# Single-residue changes in a nanobody directed at holo-[acyl-carrier-protein] synthase

The target was a bacterial holo-[acyl-carrier-protein] synthase.

Target sequence: MNFIGHGIDLVACERIRVILEKEGSPFEARVFTPAEIAYCRRKKDPVPHFAARFAAKEAYGKAMGVGLGASGDLLEVEVVHDEKGAPHLRLAGRAKELLEAAGGRAVLSLSHDGAFATASVIIFGA

Starting nanobody (VHH), numbered sequentially rather than by an antibody scheme: QVQLQESGGGVVGPGGSLRLACAFSGRISGILFIAWFRQTPGEERDFVAAIYMIGGRTSYGDFVEGRFTITRDNAKNTVNLQMNFLKPEDTADYYCAAYVYLGGGKTEFYWGQGTQVTVSS

A model of the two together, with the target as the first chain:
Amino acid sequence: MNFIGHGIDLVACERIRVILEKEGSPFEARVFTPAEIAYCRRKKDPVPHFAARFAAKEAYGKAMGVGLGASGDLLEVEVVHDEKGAPHLRLAGRAKELLEAAGGRAVLSLSHDGAFATASVIIFGA
Amino acid sequence: QVQLQESGGGVVGPGGSLRLACAFSGRISGILFIAWFRQTPGEERDFVAAIYMIGGRTSYGDFVEGRFTITRDNAKNTVNLQMNFLKPEDTADYYCAAYVYLGGGKTEFYWGQGTQVTVSS
Repeated sequence: MNFIGHGIDLVACERIRVILEKEGSPFEARVFTPAEIAYCRRKKDPVPHFAARFAAKEAYGKAMGVGLGASGDLLEVEVVHDEKGAPHLRLAGRAKELLEAAGGRAVLSLSHDGAFATASVIIFGA
Repeated sequence: QVQLQESGGGVVGPGGSLRLACAFSGRISGILFIAWFRQTPGEERDFVAAIYMIGGRTSYGDFVEGRFTITRDNAKNTVNLQMNFLKPEDTADYYCAAYVYLGGGKTEFYWGQGTQVTVSS
């Protein structure tokens, strides 16, 4: 198994709160899938959960070494949960094609505490 | 206000198919996406599928595993959920919902009344 890349991102929750209040639905639609929106909006305070998903998408782009614009759209990098509640990345479109071309598999970890959310993405090759 | 009405629920054997429909009306401007959720007694509603009103991008819950397809008929203001290869675990009340932007950064889900799907041997 070959190491391909690692990305980490730290997002201030207040930054996301301000953007959601100021821009509203255009920001949500541009960044988050309906499944991600539904997950976050079920929480008492959705902002840390939106921030964590934003961090995950940014961390993925960093792990690929080229950022999200060249590695795929923000909507193509989706945070999902397995039956044990653990978060994973589900890729679509260009993001999926690039990961598959690299023979890669992405592993995700998320956390949020207080004013910040963070995500770490490690990509391994076969 | 957005009004939603589900139809197409019923009883089917394992491996069977059903097609759910969600008719939406009222103040439909501002709808970001139409979604399907499902619920078993005593549990929270699970996300099943959604389709964006602009662009038509779709999203599915992990448990769907390619078995369901969400589509939109703009002429009829309906969203359909084609459900194939049904399993007993798919037995639930299925709800249509509209995620609506209200302005000023505020959003809301509007819910239909639900339609029952039962998968039994």

All structures and binding outcomes described here were computational predictions, and none was measured in the laboratory.

Step 1. The change T107A, in CDR3 of the starting nanobody, made the modelled interaction stronger. Thr107 had only grazed the target's Glu28 and Arg41, and the smaller alanine kept just a marginal contact with Arg41. Elsewhere, the binder's Arg57 gained a hydrogen bond to the backbone of target Ala29, and its Phe109 settled against target Ile37. Removing a branched polar side chain that did little at the interface may have let other residues fit more closely. The variant became the parent sequence, the running best on which further changes were made.

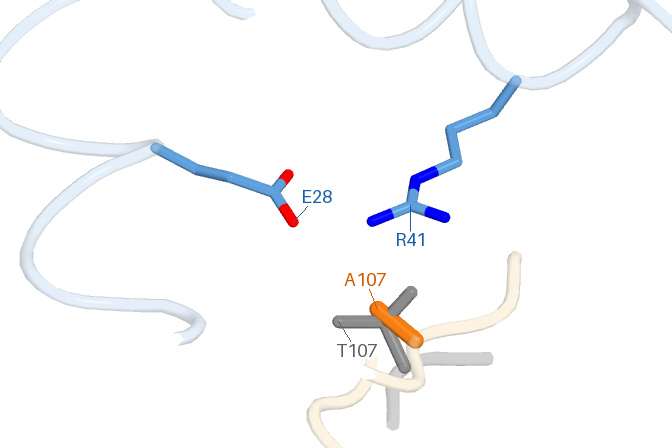
The T107A change, with the old side chain in gray, the new one in orange and target residues Glu28 and Arg41 in blue. Only one of the repeated predictions is pictured each time, with dashes for its possible hydrogen bonds; only those that persist from model to model count as bonds in the text.

Step 2. With G104R in CDR3, the nanobody was predicted to bind worse. Like the glycine before it, the arginine merely brushed the target's Glu21, and the opposite charges formed no salt bridge. The differences appeared in CDR2, where Tyr52 gained hydrogen bonds to the target backbone at Ala29 and Phe32, while Arg57 exchanged its bond to Ala29 for a salt bridge with target Asp73. These contacts did not readily explain the decline. The parent sequence was retained.

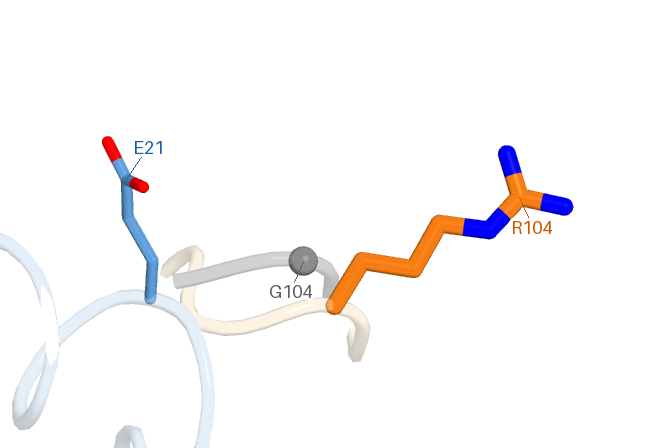
The G104R change, shown with target residue Glu21.

Step 3. The CDR2 change M53L strengthened the modelled interaction. Neither methionine nor leucine made a lasting contact with the target, and the contact gained lay in the framework, between the backbone of the binder's Arg45 and target Arg42. Leucine is similarly hydrophobic but less flexible than methionine, so it may have influenced how the loop sat, although the contacts offered no direct explanation. M53L joined T107A in the parent sequence.

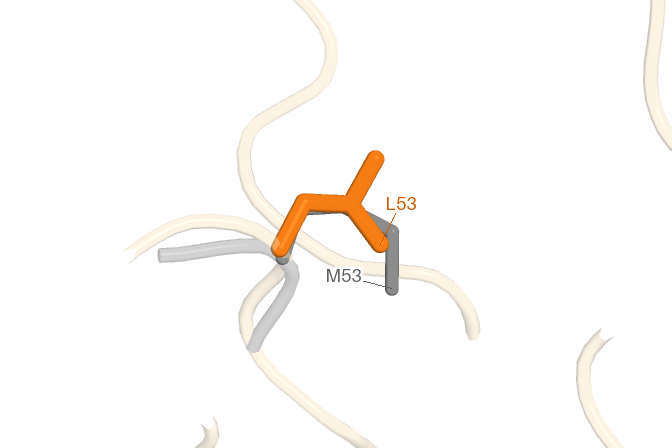
The M53L change, with no target residue near enough to be drawn.

Step 4. After G105K in CDR3, the modelled interaction became far weaker. The backbone of Gly105 had formed a hydrogen bond with the target's Arg41. In the altered pose, Lys105 instead lay against target Glu23, bonded to the backbone of Lys22 and made a backbone-to-backbone hydrogen bond with Ser25. The binder's Leu32, Asp62 and Tyr99 lost their packing against target Ala29, Arg90 and Glu28, respectively. Glycine allows backbone shapes that other residues adopt poorly, and the loop may have needed that freedom to reach Arg41. The change was discarded.

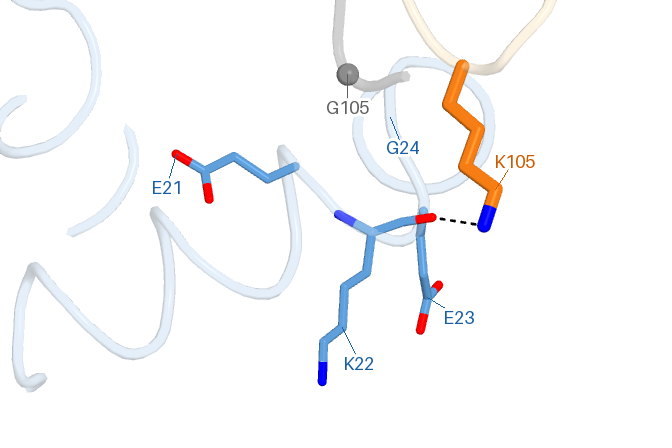
The G105K change, with the old binder superimposed on the new pose and target residues Glu21, Lys22, Glu23 and Gly24 drawn.

Step 5. G104R, now made in the parent sequence carrying Leu53, left predicted binding about the same. Arginine again made only glancing contact with the target's Glu21, and the binder's Leu32 ceased to rest against target Ala29. The change had thus been unfavorable in one background and neutral in another, and in neither did a nearby acidic residue make the positive charge useful. Gly104 was kept.

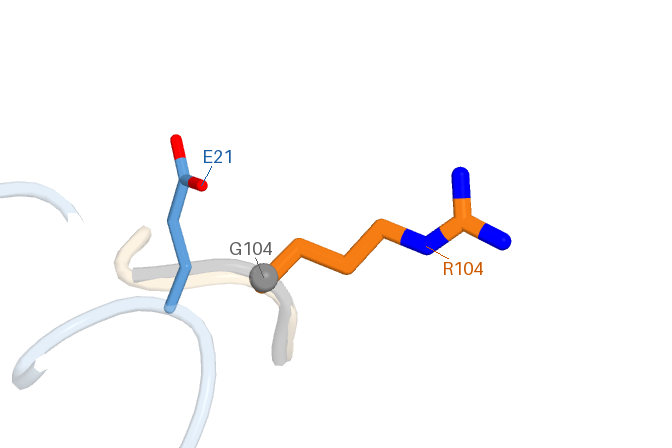
The G104R change in the Leu53 background, beside target residue Glu21.

Step 6. The nanobody carrying Y99I in CDR3 was predicted to bind worse. Tyr99 had packed against the target's Glu28, Ile37 and Arg41 while hydrogen bonding to both charged residues. Isoleucine, which is shorter and has no polar side-chain group, retained only the packing against Arg41. The binder's Ala107 and Phe109 gained contact with that arginine, and Phe109 also with target Arg42, while binder Leu32 lost contact with target Ala29. The added packing apparently could not replace an aromatic ring bearing a hydroxyl group, and the parent sequence stood.

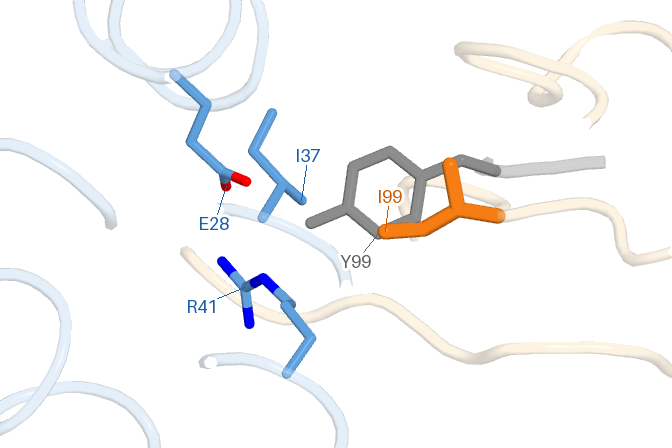
The Y99I change among target residues Glu28, Ile37 and Arg41.

Step 7. G104A, in CDR3, made no appreciable difference to the modelled interaction. Alanine, like glycine, stayed at the fringe of the target's Glu21, and no contacts were gained or lost elsewhere. Position 104 therefore seemed to have room for a methyl group but nothing to gain from it. The change was not carried forward.

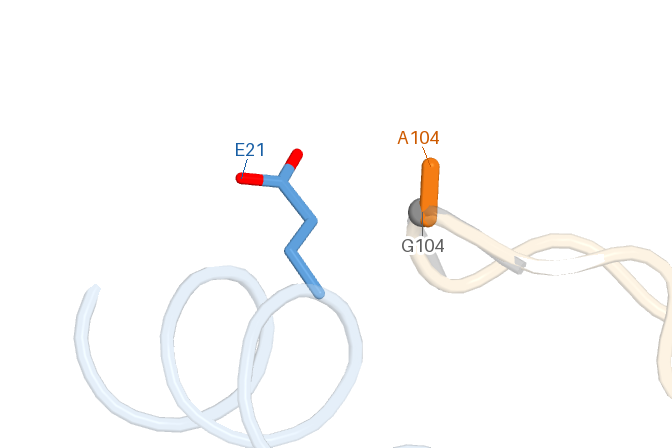
The G104A change next to target residue Glu21.

Step 8. S59R in CDR2 gave a design predicted to bind far worse. The small Ser59 had sat against the target's Pro34. Arginine gave up that contact to lie against target Thr33, hydrogen bond to the backbone of Leu75 and form a salt bridge with Glu78. The binder's Arg57 also paired with target Asp73. However, binder Leu32 and Tyr99 lost their packing against target Ala29 and Arg41, respectively, and the backbone of binder Arg45 lost its bond to target Arg42. Accommodating the long side chain probably disturbed the wider fit by more than the new charge pairs could repay. Serine was retained.

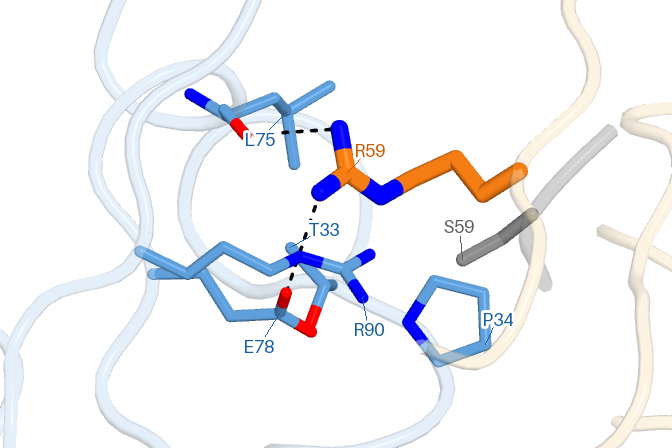
The S59R change, with target residues Thr33, Pro34, Leu75, Glu78 and Arg90.

Step 9. The modelled interaction grew far weaker with Y99D in CDR3. Aspartate still touched the target's Ile37, but it lost the tyrosine's hydrogen bonds to Glu28 and Arg41 and placed a negative charge close to Glu28. Hydrogen bonds from the binder backbone at Arg45, Tyr60 and Gly105 to target Arg42, Arg90 and Arg41, respectively, also disappeared, although binder Phe109 gained packing against Arg41. Charge repulsion, added to the loss of the ring, could explain why aspartate fared worse than isoleucine. The parent sequence was unchanged.

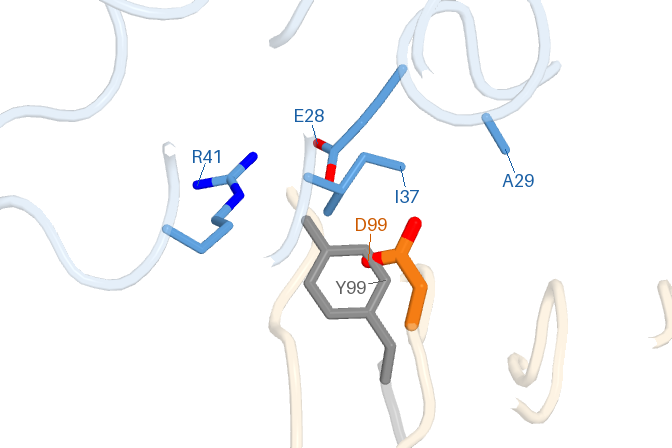
The Y99D change, with target residues Glu28, Ala29, Ile37 and Arg41.

Step 10. With L32D in CDR1, the nanobody was predicted to bind better. Leu32 had rested against the target's Ser25 and Ala29, whereas aspartate scarcely reached Ser25. Elsewhere, the binder's Ala107 gained packing against target Arg41. Since position 32 itself lost contact, its direct interactions did not account for the improvement. One possibility was that a shorter polar residue suited a partly exposed site better than a hydrophobic one. L32D was added to the parent sequence, alongside M53L and T107A.

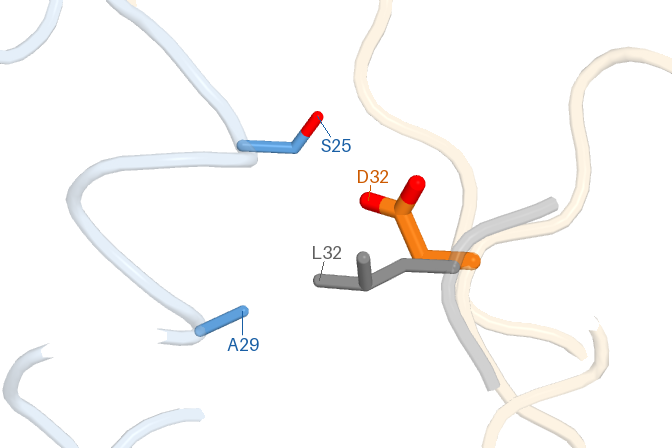
The L32D change beside target residues Ser25 and Ala29.

Step 11. R57L, in CDR2, weakened the modelled interaction. Arg57 had formed a hydrogen bond to the backbone of the target's Ala29, which a leucine side chain cannot do, and Leu57 only skimmed target Leu75. The binder's Asp32 gained a hydrogen bond to target Ser25 but came close to the like charge of Glu28, and binder Asp62 lost its packing against target Arg90. A useful polar contact appeared to have been traded for very little hydrophobic contact. Arg57 stayed in the parent sequence.

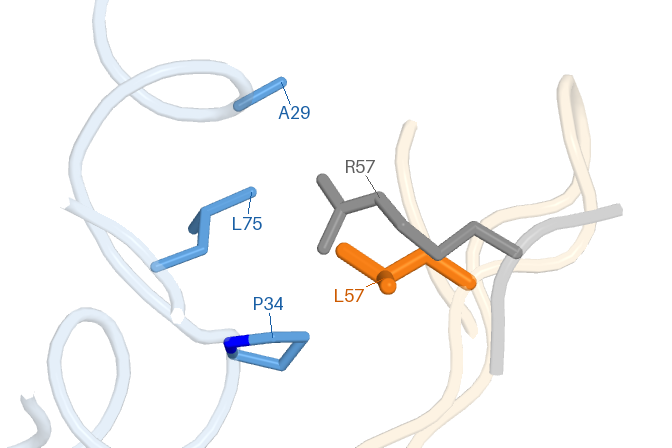
The R57L change, with target residues Ala29, Pro34 and Leu75.

Step 12. Y99P in CDR3 left the nanobody predicted to bind far worse. Proline maintained none of the tyrosine's contacts with target Glu28, Ile37 and Arg41. The binder's Tyr101 gained a hydrogen bond to Glu28 but lost its bond to the backbone of target Leu20 and its packing against Gly24. New contacts from binder Asp32 to target Ser25, and from binder Arg57 to target Leu75, did not make up the difference. Besides removing the aromatic side chain, proline restricts the backbone and may have reshaped the loop. The change was rejected.

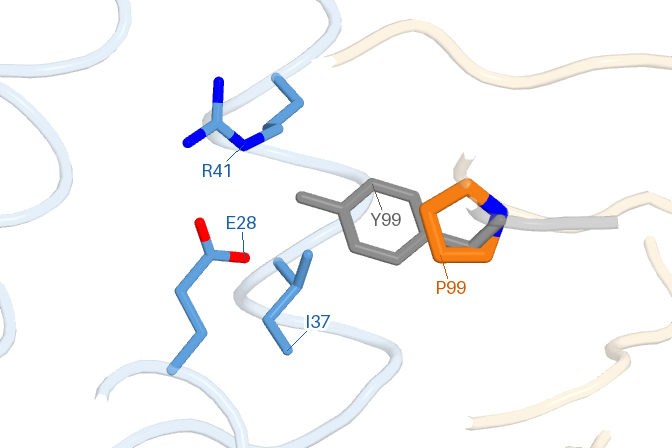
The Y99P change, shown with target residues Glu28, Ile37 and Arg41.

Step 13. The CDR1 change F33V made the modelled interaction far weaker. Phe33 had covered the target's Pro34 and Ile37, a nonpolar surface well suited to a broad aromatic ring. With valine, the nanobody could not be placed reliably on the target, so no new contacts could be assigned. The smaller side chain was plausibly unable to span this patch, but the uncertain structure left that explanation tentative. Phe33 was kept.

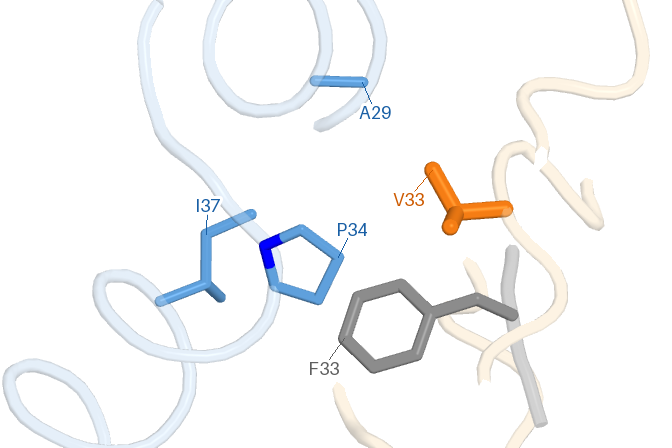
The F33V change, with target residues Ala29, Pro34 and Ile37.

Step 14. When S59R was made in CDR2 of the parent sequence carrying Asp32, the design was again predicted to bind far worse. The serine's contact with target Pro34 was lost, and this time arginine formed no salt bridge and only brushed target Leu75. The binder's Phe109 gained packing against target Ile37 and Arg41, while its Phe33 lost contact with Ile37. A large penalty in both backgrounds, despite different arginine contacts, suggested that there was too little room for so large a residue beside Pro34. The parent sequence kept Ser59.

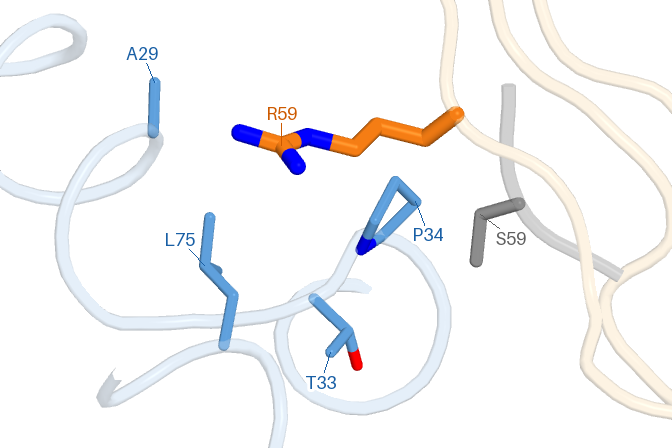
The S59R change in the Asp32 background, with target residues Ala29, Thr33, Pro34 and Leu75.

Step 15. Predicted binding was essentially unchanged by D32S in CDR1. Serine formed a hydrogen bond with the target's Ser25, which aspartate had hardly touched, while the binder's Ala107 lost its packing against target Arg41. The similar outcome suggested that the benefit of L32D required neither the negative charge nor that Ala107 contact, and that a small polar residue was sufficient. Asp32 remained in place.

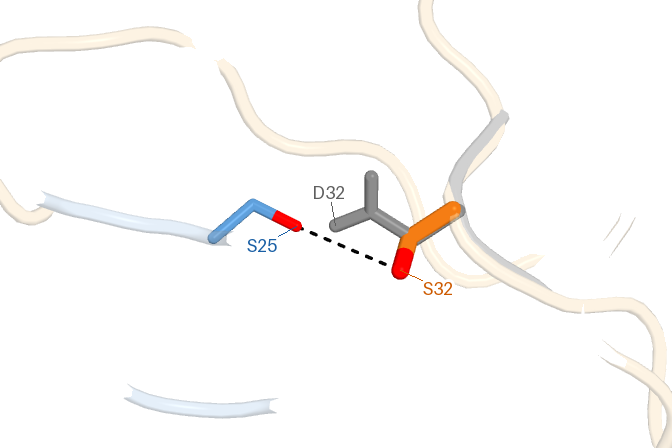
The D32S change beside target residue Ser25.

The best design overall was the one obtained in step 10, which combined L32D, M53L and T107A. It was predicted to bind far better than the starting nanobody, and its interface was modelled with confidence.

Final sequence: QVQLQESGGGVVGPGGSLRLACAFSGRISGIDFIAWFRQTPGEERDFVAAIYLIGGRTSYGDFVEGRFTITRDNAKNTVNLQMNFLKPEDTADYYCAAYVYLGGGKAEFYWGQGTQVTVSS

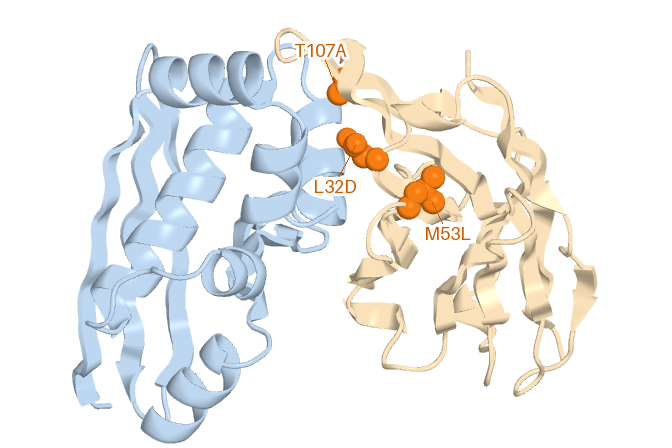
The whole final complex, with the target in pale blue, the binder in pale orange and the side chains changed by L32D, M53L and T107A as orange spheres.

Taken together, the predictions favored a binder that covered the target's helical patch of Pro34, Ala35, Ile37 and Ala38 with aromatic and small side chains. The binder's Phe33, Phe47, Ala50, Tyr52 and Ser59 gathered around Pro34, while its Phe37 and Phe109 lay against Ala38. Of these positions, only 33 and 59 were varied, and they favored a large ring over valine and a small serine over arginine, respectively.

Around this patch, the predictions favored tyrosine at binder position 99 to link target Glu28 and Arg41, glycine at 105 for a backbone bond to Arg41, and arginine at 57 to reach the target backbone at Ala29. The final model also joined framework Glu44 to target Arg42, framework Tyr60 and Asp62 to target Arg90, and CDR3 Tyr101 to target Leu20, Gly24 and Ser25, although these binder residues were never changed.

The predicted gains came from the margins of the interface, with a small polar residue at binder position 32, leucine at 53 and alanine at 107. The changes to avoid were those that removed the rings of Phe33 or Tyr99, brought an acidic residue at 99 close to target Glu28, replaced Arg57 with leucine, or put long basic side chains at 59 or 105. Arginine at 104 was neutral at best.